Design review of a minibinder against methylaspartate mutase subunit S

The binder covered a mostly helical patch on subunit S of Fusobacterium methylaspartate mutase, where a cluster of isoleucines is bordered by charged and polar side chains. The binder was a helical miniprotein of 69 residues. All structures and outcomes here were computed, and no statement about binding has been checked by experiment.

Target sequence: MQSQQYKILIGVIGEDIHETGNKIIAQILEHDGFEVINLGIQASPSSFVKYSKQENVTAIIVSSLYGRGKEDCKHLMKLFQEDSLFHPPIYLGGYLASPDENWKEVEDFYLKLGFTRVYKPGTPIEKTIADLREDLMIPCEVF

Starting binder: SKKEGMEILEYALFNKLPPKYFTVTIDLVRSEISRKDSVEVAKEILSKHGDKFTPEILQIVEDHIKKYG

Backbone model:
Amino acid sequence: MQSQQYKILIGVIGEDIHETGNKIIAQILEHDGFEVINLGIQASPSSFVKYSKQENVTAIIVSSLYGRGKEDCKHLMKLFQEDSLFHPPIYLGGYLASPDENWKEVEDFYLKLGFTRVYKPGTPIEKTIADLREDLMIPCEVF
Amino acid sequence: SKKEGMEILEYALFNKLPPKYFTVTIDLVRSEISRKDSVEVAKEILSKHGDKFTPEILQIVEDHIKKYG
């Protein structure tokens, strides 16, 4: 029996063209029973805001896989603030830090922008899915 | 393409996705490229990275080759 279907908006923010992880994330989310709205690669900050409202999504997963993550994410979160005081939970992953960077400082930067959770590079997607279910109080099993 | 199929499976392997999600990725490859090409990619990843497989991942790859080859 299909209970409630939760809508998850995903995409790769900015000018990134690497689509392999985004495709896999979408397929895993669908396997786990989520409805996926997939912006694909090179998703603009404004498209995240537009489609999150248009589709009334439950959560947003943003991937940032190249160079301009801090600038793109600042722009994204500024747009959410300007458009509304409320947004669904937003999870941020991808290549957010080089090995030479202090992860705690990078993580704190993104958390201060308003992201719900921020993931160290290499964090498995099942960690994000588990956190999402916990944050939204979604059961781990489908009945 | 077969190159894209290899990228998908290598992502799953190197990111150590659990067996249930590895199955999802190999099914994605089959839907994205073709039945025949997905078998060739499965054989290729077994040849190239088989020493890195857990028993569960090996079973999934071998089952795919058997079922669709």
């Amino acid at each position: 029996m299909q209970s409630q279907q939760y809508k998850i908006l995903i995409g790769v923010i900015g000018e990134d063209i690497h689509e392999t992880g985004n495709k896999i994330i979408a397929q895993i989310l669908e396997h786990d029973g989520f409805e996926v709205i997939n912006l694909g690669i090179q998703a603009s900050p404004s498209s995240f805001v537009k489609y999150s409202k248009q589709e009334n999504v439950t959560a947003i997963i943003v991937s940032s896989l190249y160079g301009r993550g801090k600038e793109d994410c600042k722009h994204l979160m500024k747009l959410f603030q300007e458009d509304s005081l409320f947004h669904p939970p937003i999870y941020l992953g991808g290549y957010l830090a080089s090995p030479d960077e202090n992860w705690k400082e990078v993580e704190d930067f993104y958390l201060k922008l308003g992201f719900t959770r921020v993931y160290k590079p290499g964090t498995p997607i099942e960690k994000t899915i588990a956190d999402l279910r916990e944050d939204l109080m979604i059961p781990c099993e489908v009945f | 393409s077969k190159k894209e199929g290899m990228e998908i499976l290598e992502y799953a392997l190197f990111n150590k996705l659990p067996p249930k999600y590895f199955t999802v990725t190999i099914d994605l490859v089959r839907s994205e490229i073709s039945r025949k090409d997905s078998v060739e990619v499965a054989k290729e990843i077994l040849s190239k990275h088989g020493d890195k497989f857990t028993p569960e991942i090996l079973q999934i790859v071998e089952d795919h080759i058997k079922k669709y080859g």

At the start, the binder's first helix placed Ile8 and Tyr11 against target Ile24, with Tyr11 also covering target Thr20 and Gly21. In the following loop, Pro18 rested on target Glu126. The binder's second helix supplied Tyr21, Val24, Thr25 and Leu28 for packing, and its Glu32 formed a salt bridge with target Lys23. Each variant was made from the best design so far and compared with it.

1. K20E made the binder far less likely to bind, by the model. Binder Lys20, in the second helix, had no stable contact with the target, yet with glutamate there the complex could not be placed reliably. Repulsion from the acidic target Asp32 is one possible cause, but no lost contact at this position explained the result. The starting design was retained.

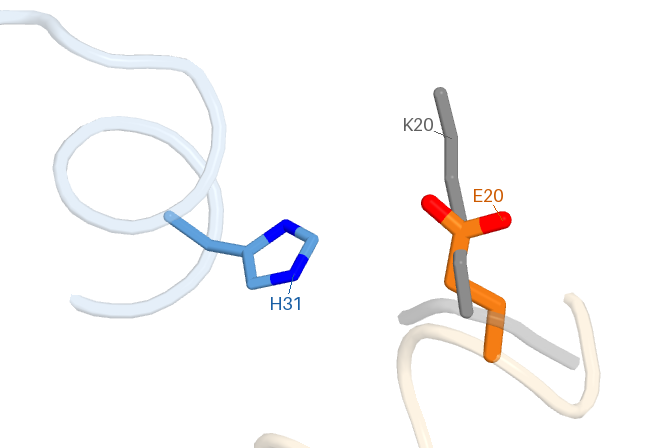
K20E near target His31, with the old side chain in gray, the new one in orange and the target in blue. These views use one predicted model apiece and draw its polar contacts as dashes; a bond that most other predictions lack is treated as absent in the text.

2. I8W/Y11W left the modelled interaction about as strong as before and was not kept. In the first helix, Trp11 preserved the tyrosine's contacts and added target Ile25, while Trp8 lay against target Thr20 and Lys23 instead of Ile24. A gain at one position may have offset a loss at the other.

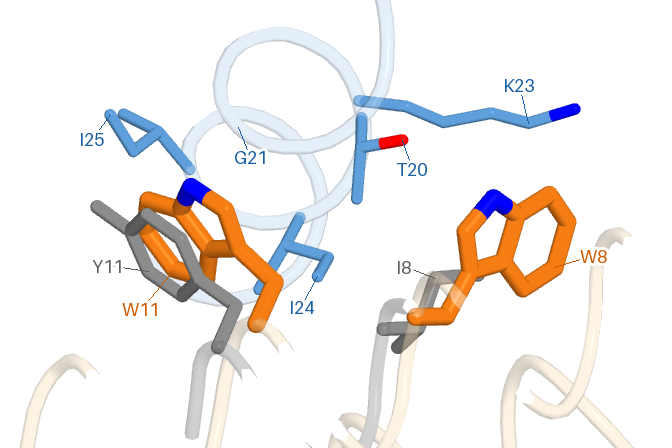
I8W and Y11W with target Thr20, Gly21, Lys23, Ile24 and Ile25.

3. P18T/F53M performed on a par with the starting design in silico and was set aside. Loop residue Thr18 added backbone and side-chain hydrogen bonds to target Glu126, where proline had only packed. Binder Lys20 gained a salt bridge to target Asp32, while binder Leu28 lost touch with target Lys23. Position 53 made no lasting target contact in either form. The extra polar contacts thus brought no net predicted benefit.

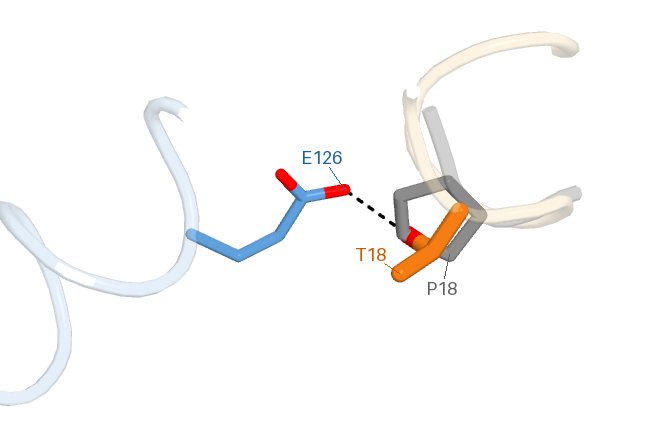
P18T beside target Glu126.

4. L17I/P18A/E32Q was expected to hurt binding and was dropped. Binder Leu17 had only grazed the target, but Pro18 had packed against target Glu126, and binder Glu32 had paired with target Lys23. Neutral glutamine cannot form that salt bridge, which may have contributed. The variant gave no dependable binding geometry, and the three effects could not be separated.

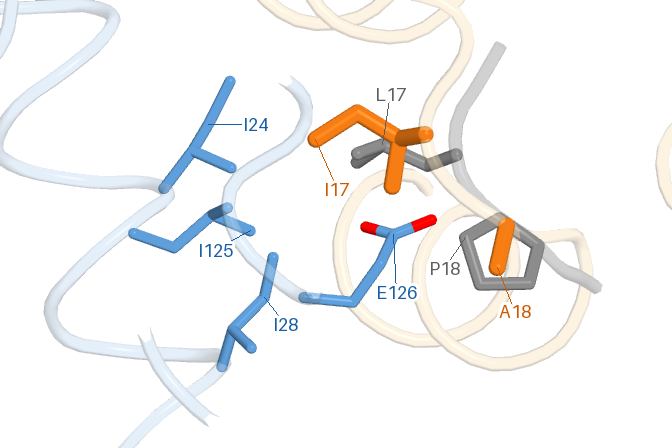
L17I and P18A with target Ile24, Ile28, Ile125 and Glu126.

5. With I8F/Y21I, the modelled interaction became much weaker, so the starting design stayed. Binder Ile8 had touched target Ile24, while Tyr21 had spanned target Ile28, Glu126 and Ile129 and hydrogen-bonded to Asp32. Isoleucine has neither the broad ring nor the hydroxyl for that job. This plausibly explains why no trustworthy complex emerged, although Phe8 may share the blame.

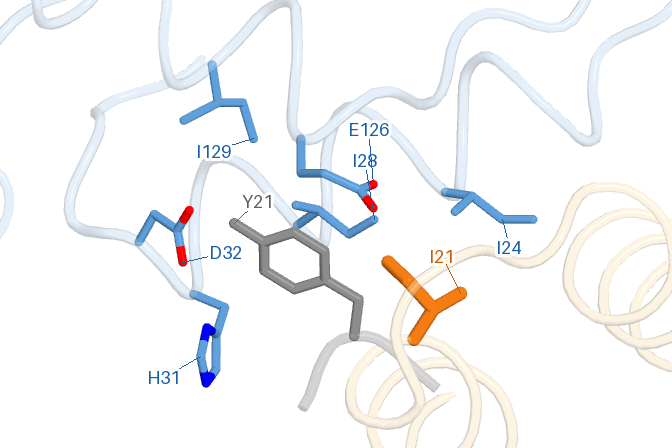
Y21I, superimposed on the earlier design's pose, with target Ile24, Ile28, His31, Asp32, Glu126 and Ile129.

6. Y11W/K16V outperformed the starting design in silico and became the best design so far. Trp11 covered target Thr20, Gly21 and Ile24 as tyrosine had, and its larger ring may have buried more of the surface that glycine leaves open. In the loop, Val16 gave up lysine's marginal contact with target Glu126, and binder Leu17 settled against target Ile28. Either mutation could have supplied the gain.

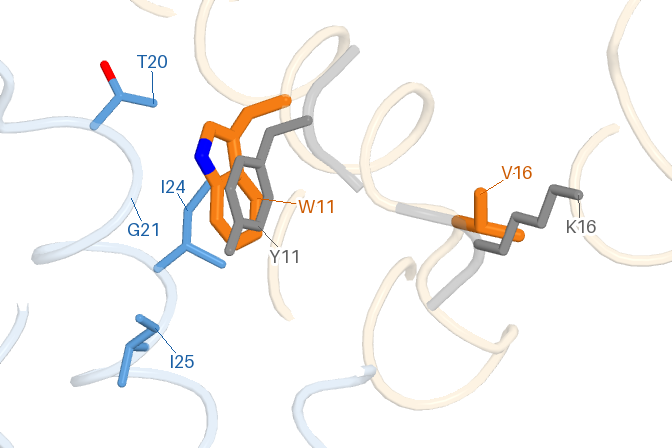
Y11W and K16V with target Thr20, Gly21, Ile24 and Ile25.

7. I8W/P18T/L58R was more likely to bind, by the model, and all three mutations were carried forward. Trp8 reached target Thr20 and Lys23 while keeping Ile24, and Thr18 again hydrogen-bonded to target Glu126. Binder Trp11 added target Ile25, binder Asn15 formed a backbone-to-backbone hydrogen bond with target Ile125, and binder Leu17 shifted from target Ile28 to Pro124. Arg58, in the fourth helix, had no persistent target contact. I8W and P18T had each appeared in a neutral variant, so the gain may have depended on their combination, the new background or Arg58.

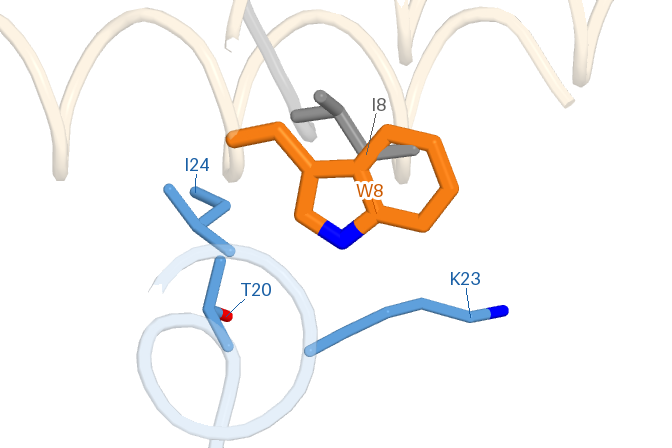
I8W with target Thr20, Lys23 and Ile24.

8. L28K/E32R underperformed badly in silico and was discarded. On the second helix, Leu28 had leaned on target Gln27, and Glu32 by now only brushed target Lys23. The variant could not be docked with confidence. Placing two positive side chains near that lysine probably caused repulsion, besides removing leucine's nonpolar packing.

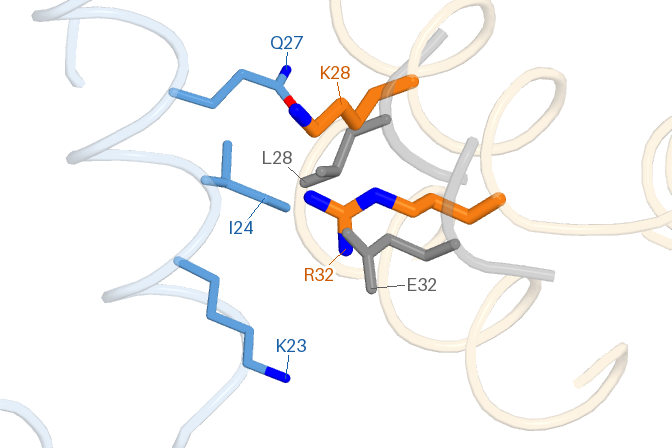
L28K and E32R with target Lys23, Ile24 and Gln27.

9. E7R/Y21E/L28Y was expected to hurt binding severely and was rejected. Binder Glu7 had scarcely met target Thr20, and Leu28 had contacted target Gln27, whereas Tyr21 had nestled among target Ile28, Ile125 and Ile129. The model found no reliable arrangement. Glu21 was the likeliest culprit, since it would put a negative charge among isoleucines flanked by target Asp32 and Glu126.

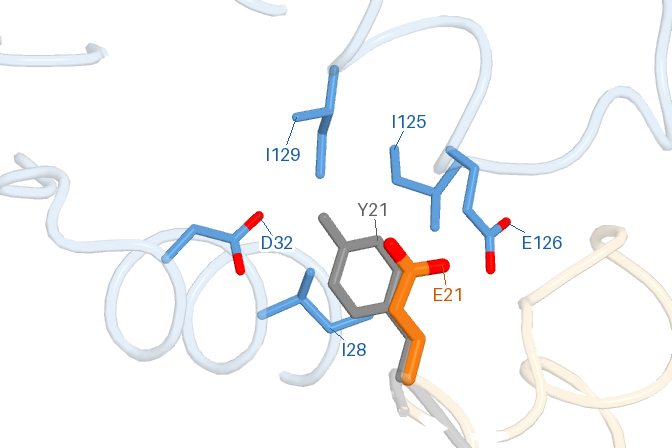
Y21E, overlaid on the earlier design's pose, with target Ile28, Asp32, Ile125, Glu126 and Ile129.

10. W11L/T18H sharply weakened the modelled interaction and was not adopted. Trp11 had covered target Thr20, Gly21, Ile24 and Ile25, and Thr18 had held target Glu126 through hydrogen bonds. Leucine is probably too small for the first role, and histidine may be poorly shaped for the second. Without a credible complex, neither explanation could be checked.

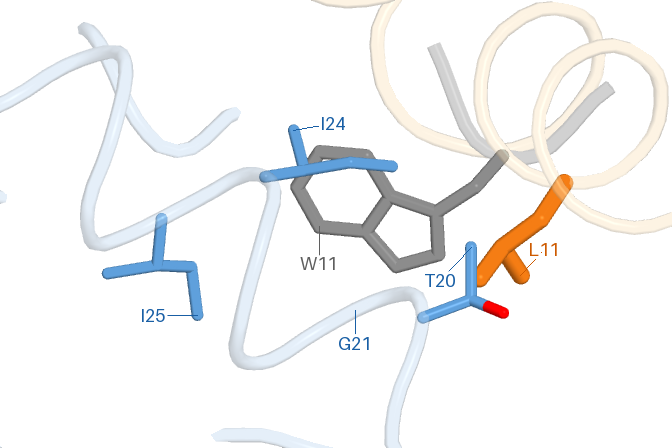
W11L with target Thr20, Gly21, Ile24 and Ile25.

11. K20E/I60V was expected to help, and it became the best design so far. Binder Lys20 had by now been packing against target His31 and forming a salt bridge with Asp32. Glu20 kept the packing and hydrogen-bonded to His31, despite sitting near the like charge of Asp32. Position 60, in the fourth helix, made no regular target contact. Since K20E alone had fared very poorly in the starting design, its effect apparently depended on the intervening mutations or on Val60.

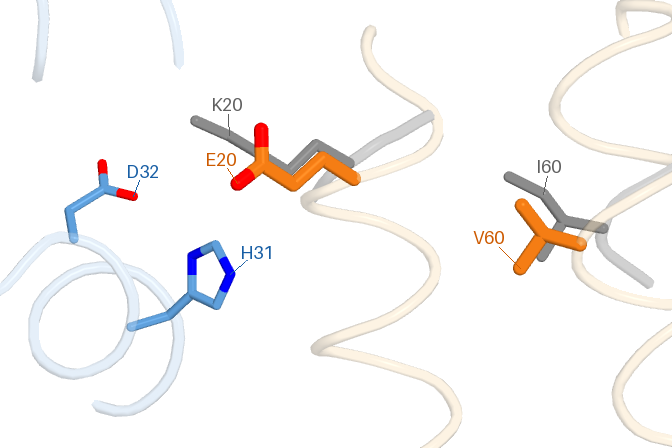
K20E and I60V, shown with target His31 and Asp32.

12. L28Y strengthened the modelled interaction and was kept. Tyr28 lay against target Lys23, Ile24 and Gln27, just as leucine had in the preceding design, while binder Trp8 lost its contact with Lys23. As the only mutation, it earned the credit, perhaps because a broad ring with a polar tip suits this partly polar edge. It also suggested that Tyr28 was not the main problem in variant 9.

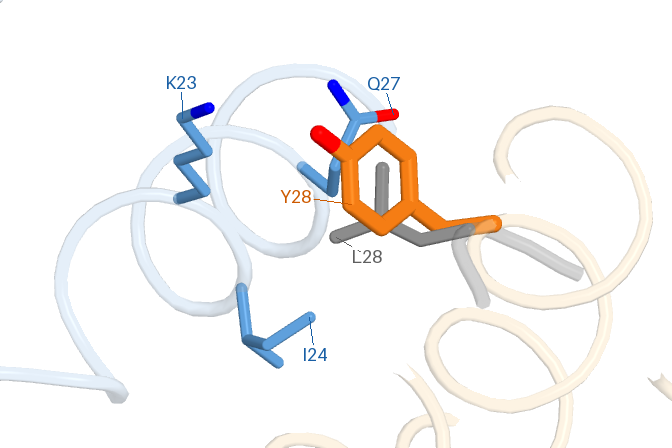
L28Y with target Lys23, Ile24 and Gln27.

13. W8Q/N15K/L17N was far less likely to bind, by the model, and went no further. Trp8 had packed against target Ile24, Asn15 had bonded to the backbone of target Ile125, and Leu17 had contacted target Pro124 and Glu126. No convincing binding mode remained. Replacing two hydrophobic side chains with amides probably cost packing, though Lys15 could also have disturbed the neighbouring loop.

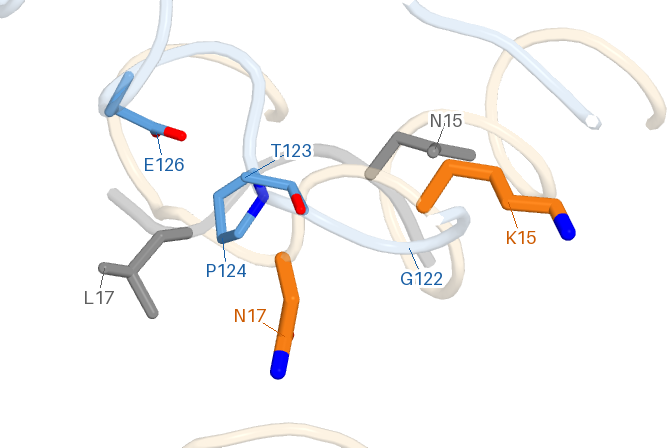
N15K and L17N, placed on the earlier design's pose, with target Gly122, Thr123, Pro124 and Glu126.

14. W8F/V16K/H64Y underperformed in silico and was left behind. Phe8 touched target Thr20 and Lys23 as well as Ile24, Lys16 skimmed the target as valine had, and position 64 stayed out of the interface. Binder Leu17 moved from target Pro124 to Ile28, and the backbone hydrogen bonds from binder Asn15 and Leu17 to target Ile125 and Glu126 disappeared. Losing these bonds may have outweighed the added packing.

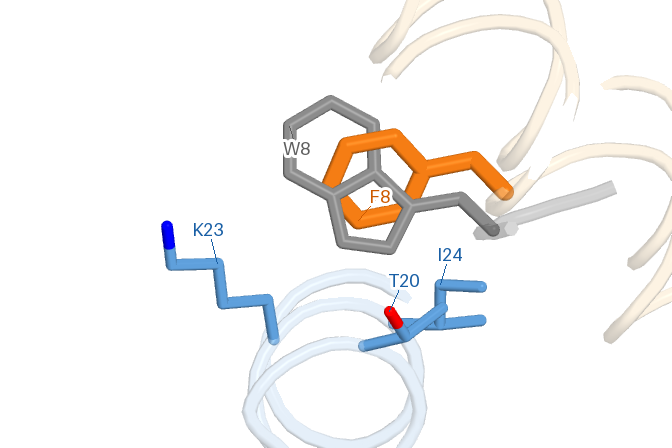
W8F with target Thr20, Lys23 and Ile24.

15. N15S made no appreciable difference to predicted binding, so asparagine stayed. At the end of the first helix, Ser15 preserved the hydrogen bond to target Ile125. That bond joins two backbones, which probably explains why the smaller side chain was tolerated.

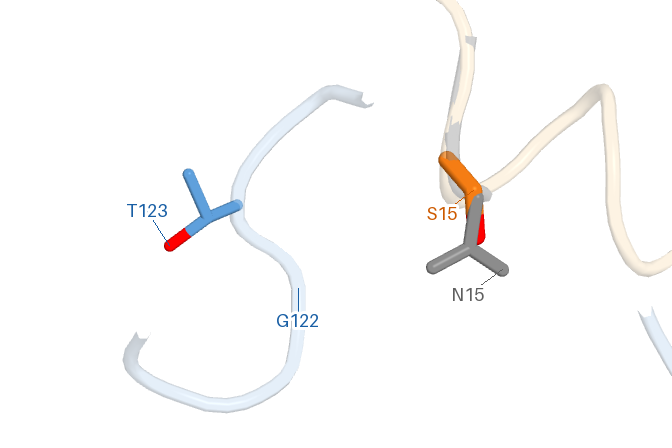
N15S near target Gly122 and Thr123.

16. With E7Q/V24A, the modelled interaction grew far weaker, and neither mutation was kept. Binder Glu7 had been peripheral, but Val24 had sat against target Gln27, Ile28 and His31. The variant had no well-defined placement. Alanine probably left a gap under the second helix, although its effect was not isolated.

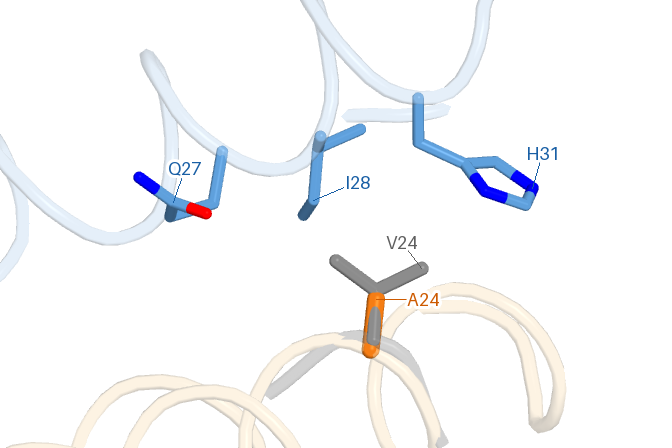
V24A, superimposed on the earlier design's pose, with target Gln27, Ile28 and His31.

The best design overall was variant 12, which carried I8W/Y11W/K16V/P18T/K20E/L28Y/L58R/I60V. It far outperformed the starting design in silico, and its interface was predicted with confidence.

Final binder: SKKEGMEWLEWALFNVLTPEYFTVTIDYVRSEISRKDSVEVAKEILSKHGDKFTPEIRQVVEDHIKKYG

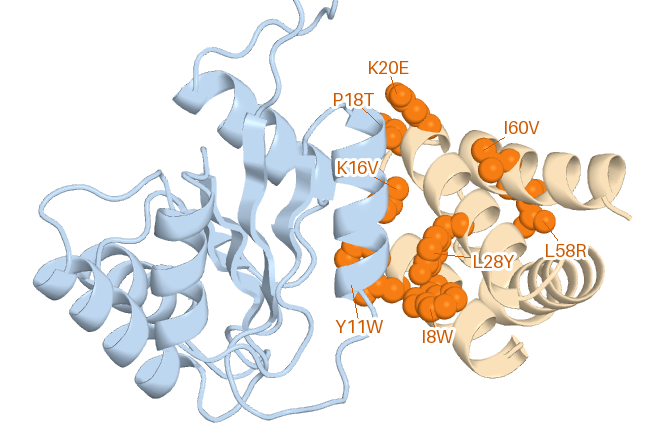
The final complex, with the target in pale blue, the binder in pale orange and side chains that differ from the start as orange spheres.

The predictions favored a binder that covers the target's isoleucines with aromatic and other nonpolar side chains: Trp8 and Trp11 over target Ile24, Val24 against target Ile28, and Tyr21 among target Ile28, Ile125 and Ile129, hydrogen-bonded to Asp32. Tyrosine at binder position 28, beside target Lys23 and Gln27, was the only gain traced to a single mutation. At the edges, they favored backbone hydrogen bonds from binder positions 15, 17 and 18 to target Ile125 and Glu126, with leucine at 17 and threonine at 18. Binder Glu20, facing target His31, was favored only in a later background and alongside Val60.

The predictions disfavored variants that shrank binder position 11 or 24, replaced Tyr21, made positions 8 and 17 polar, or brought positive charges toward target Lys23. Each of these warnings came from several mutations made together, so the blame on any one residue remains an inference.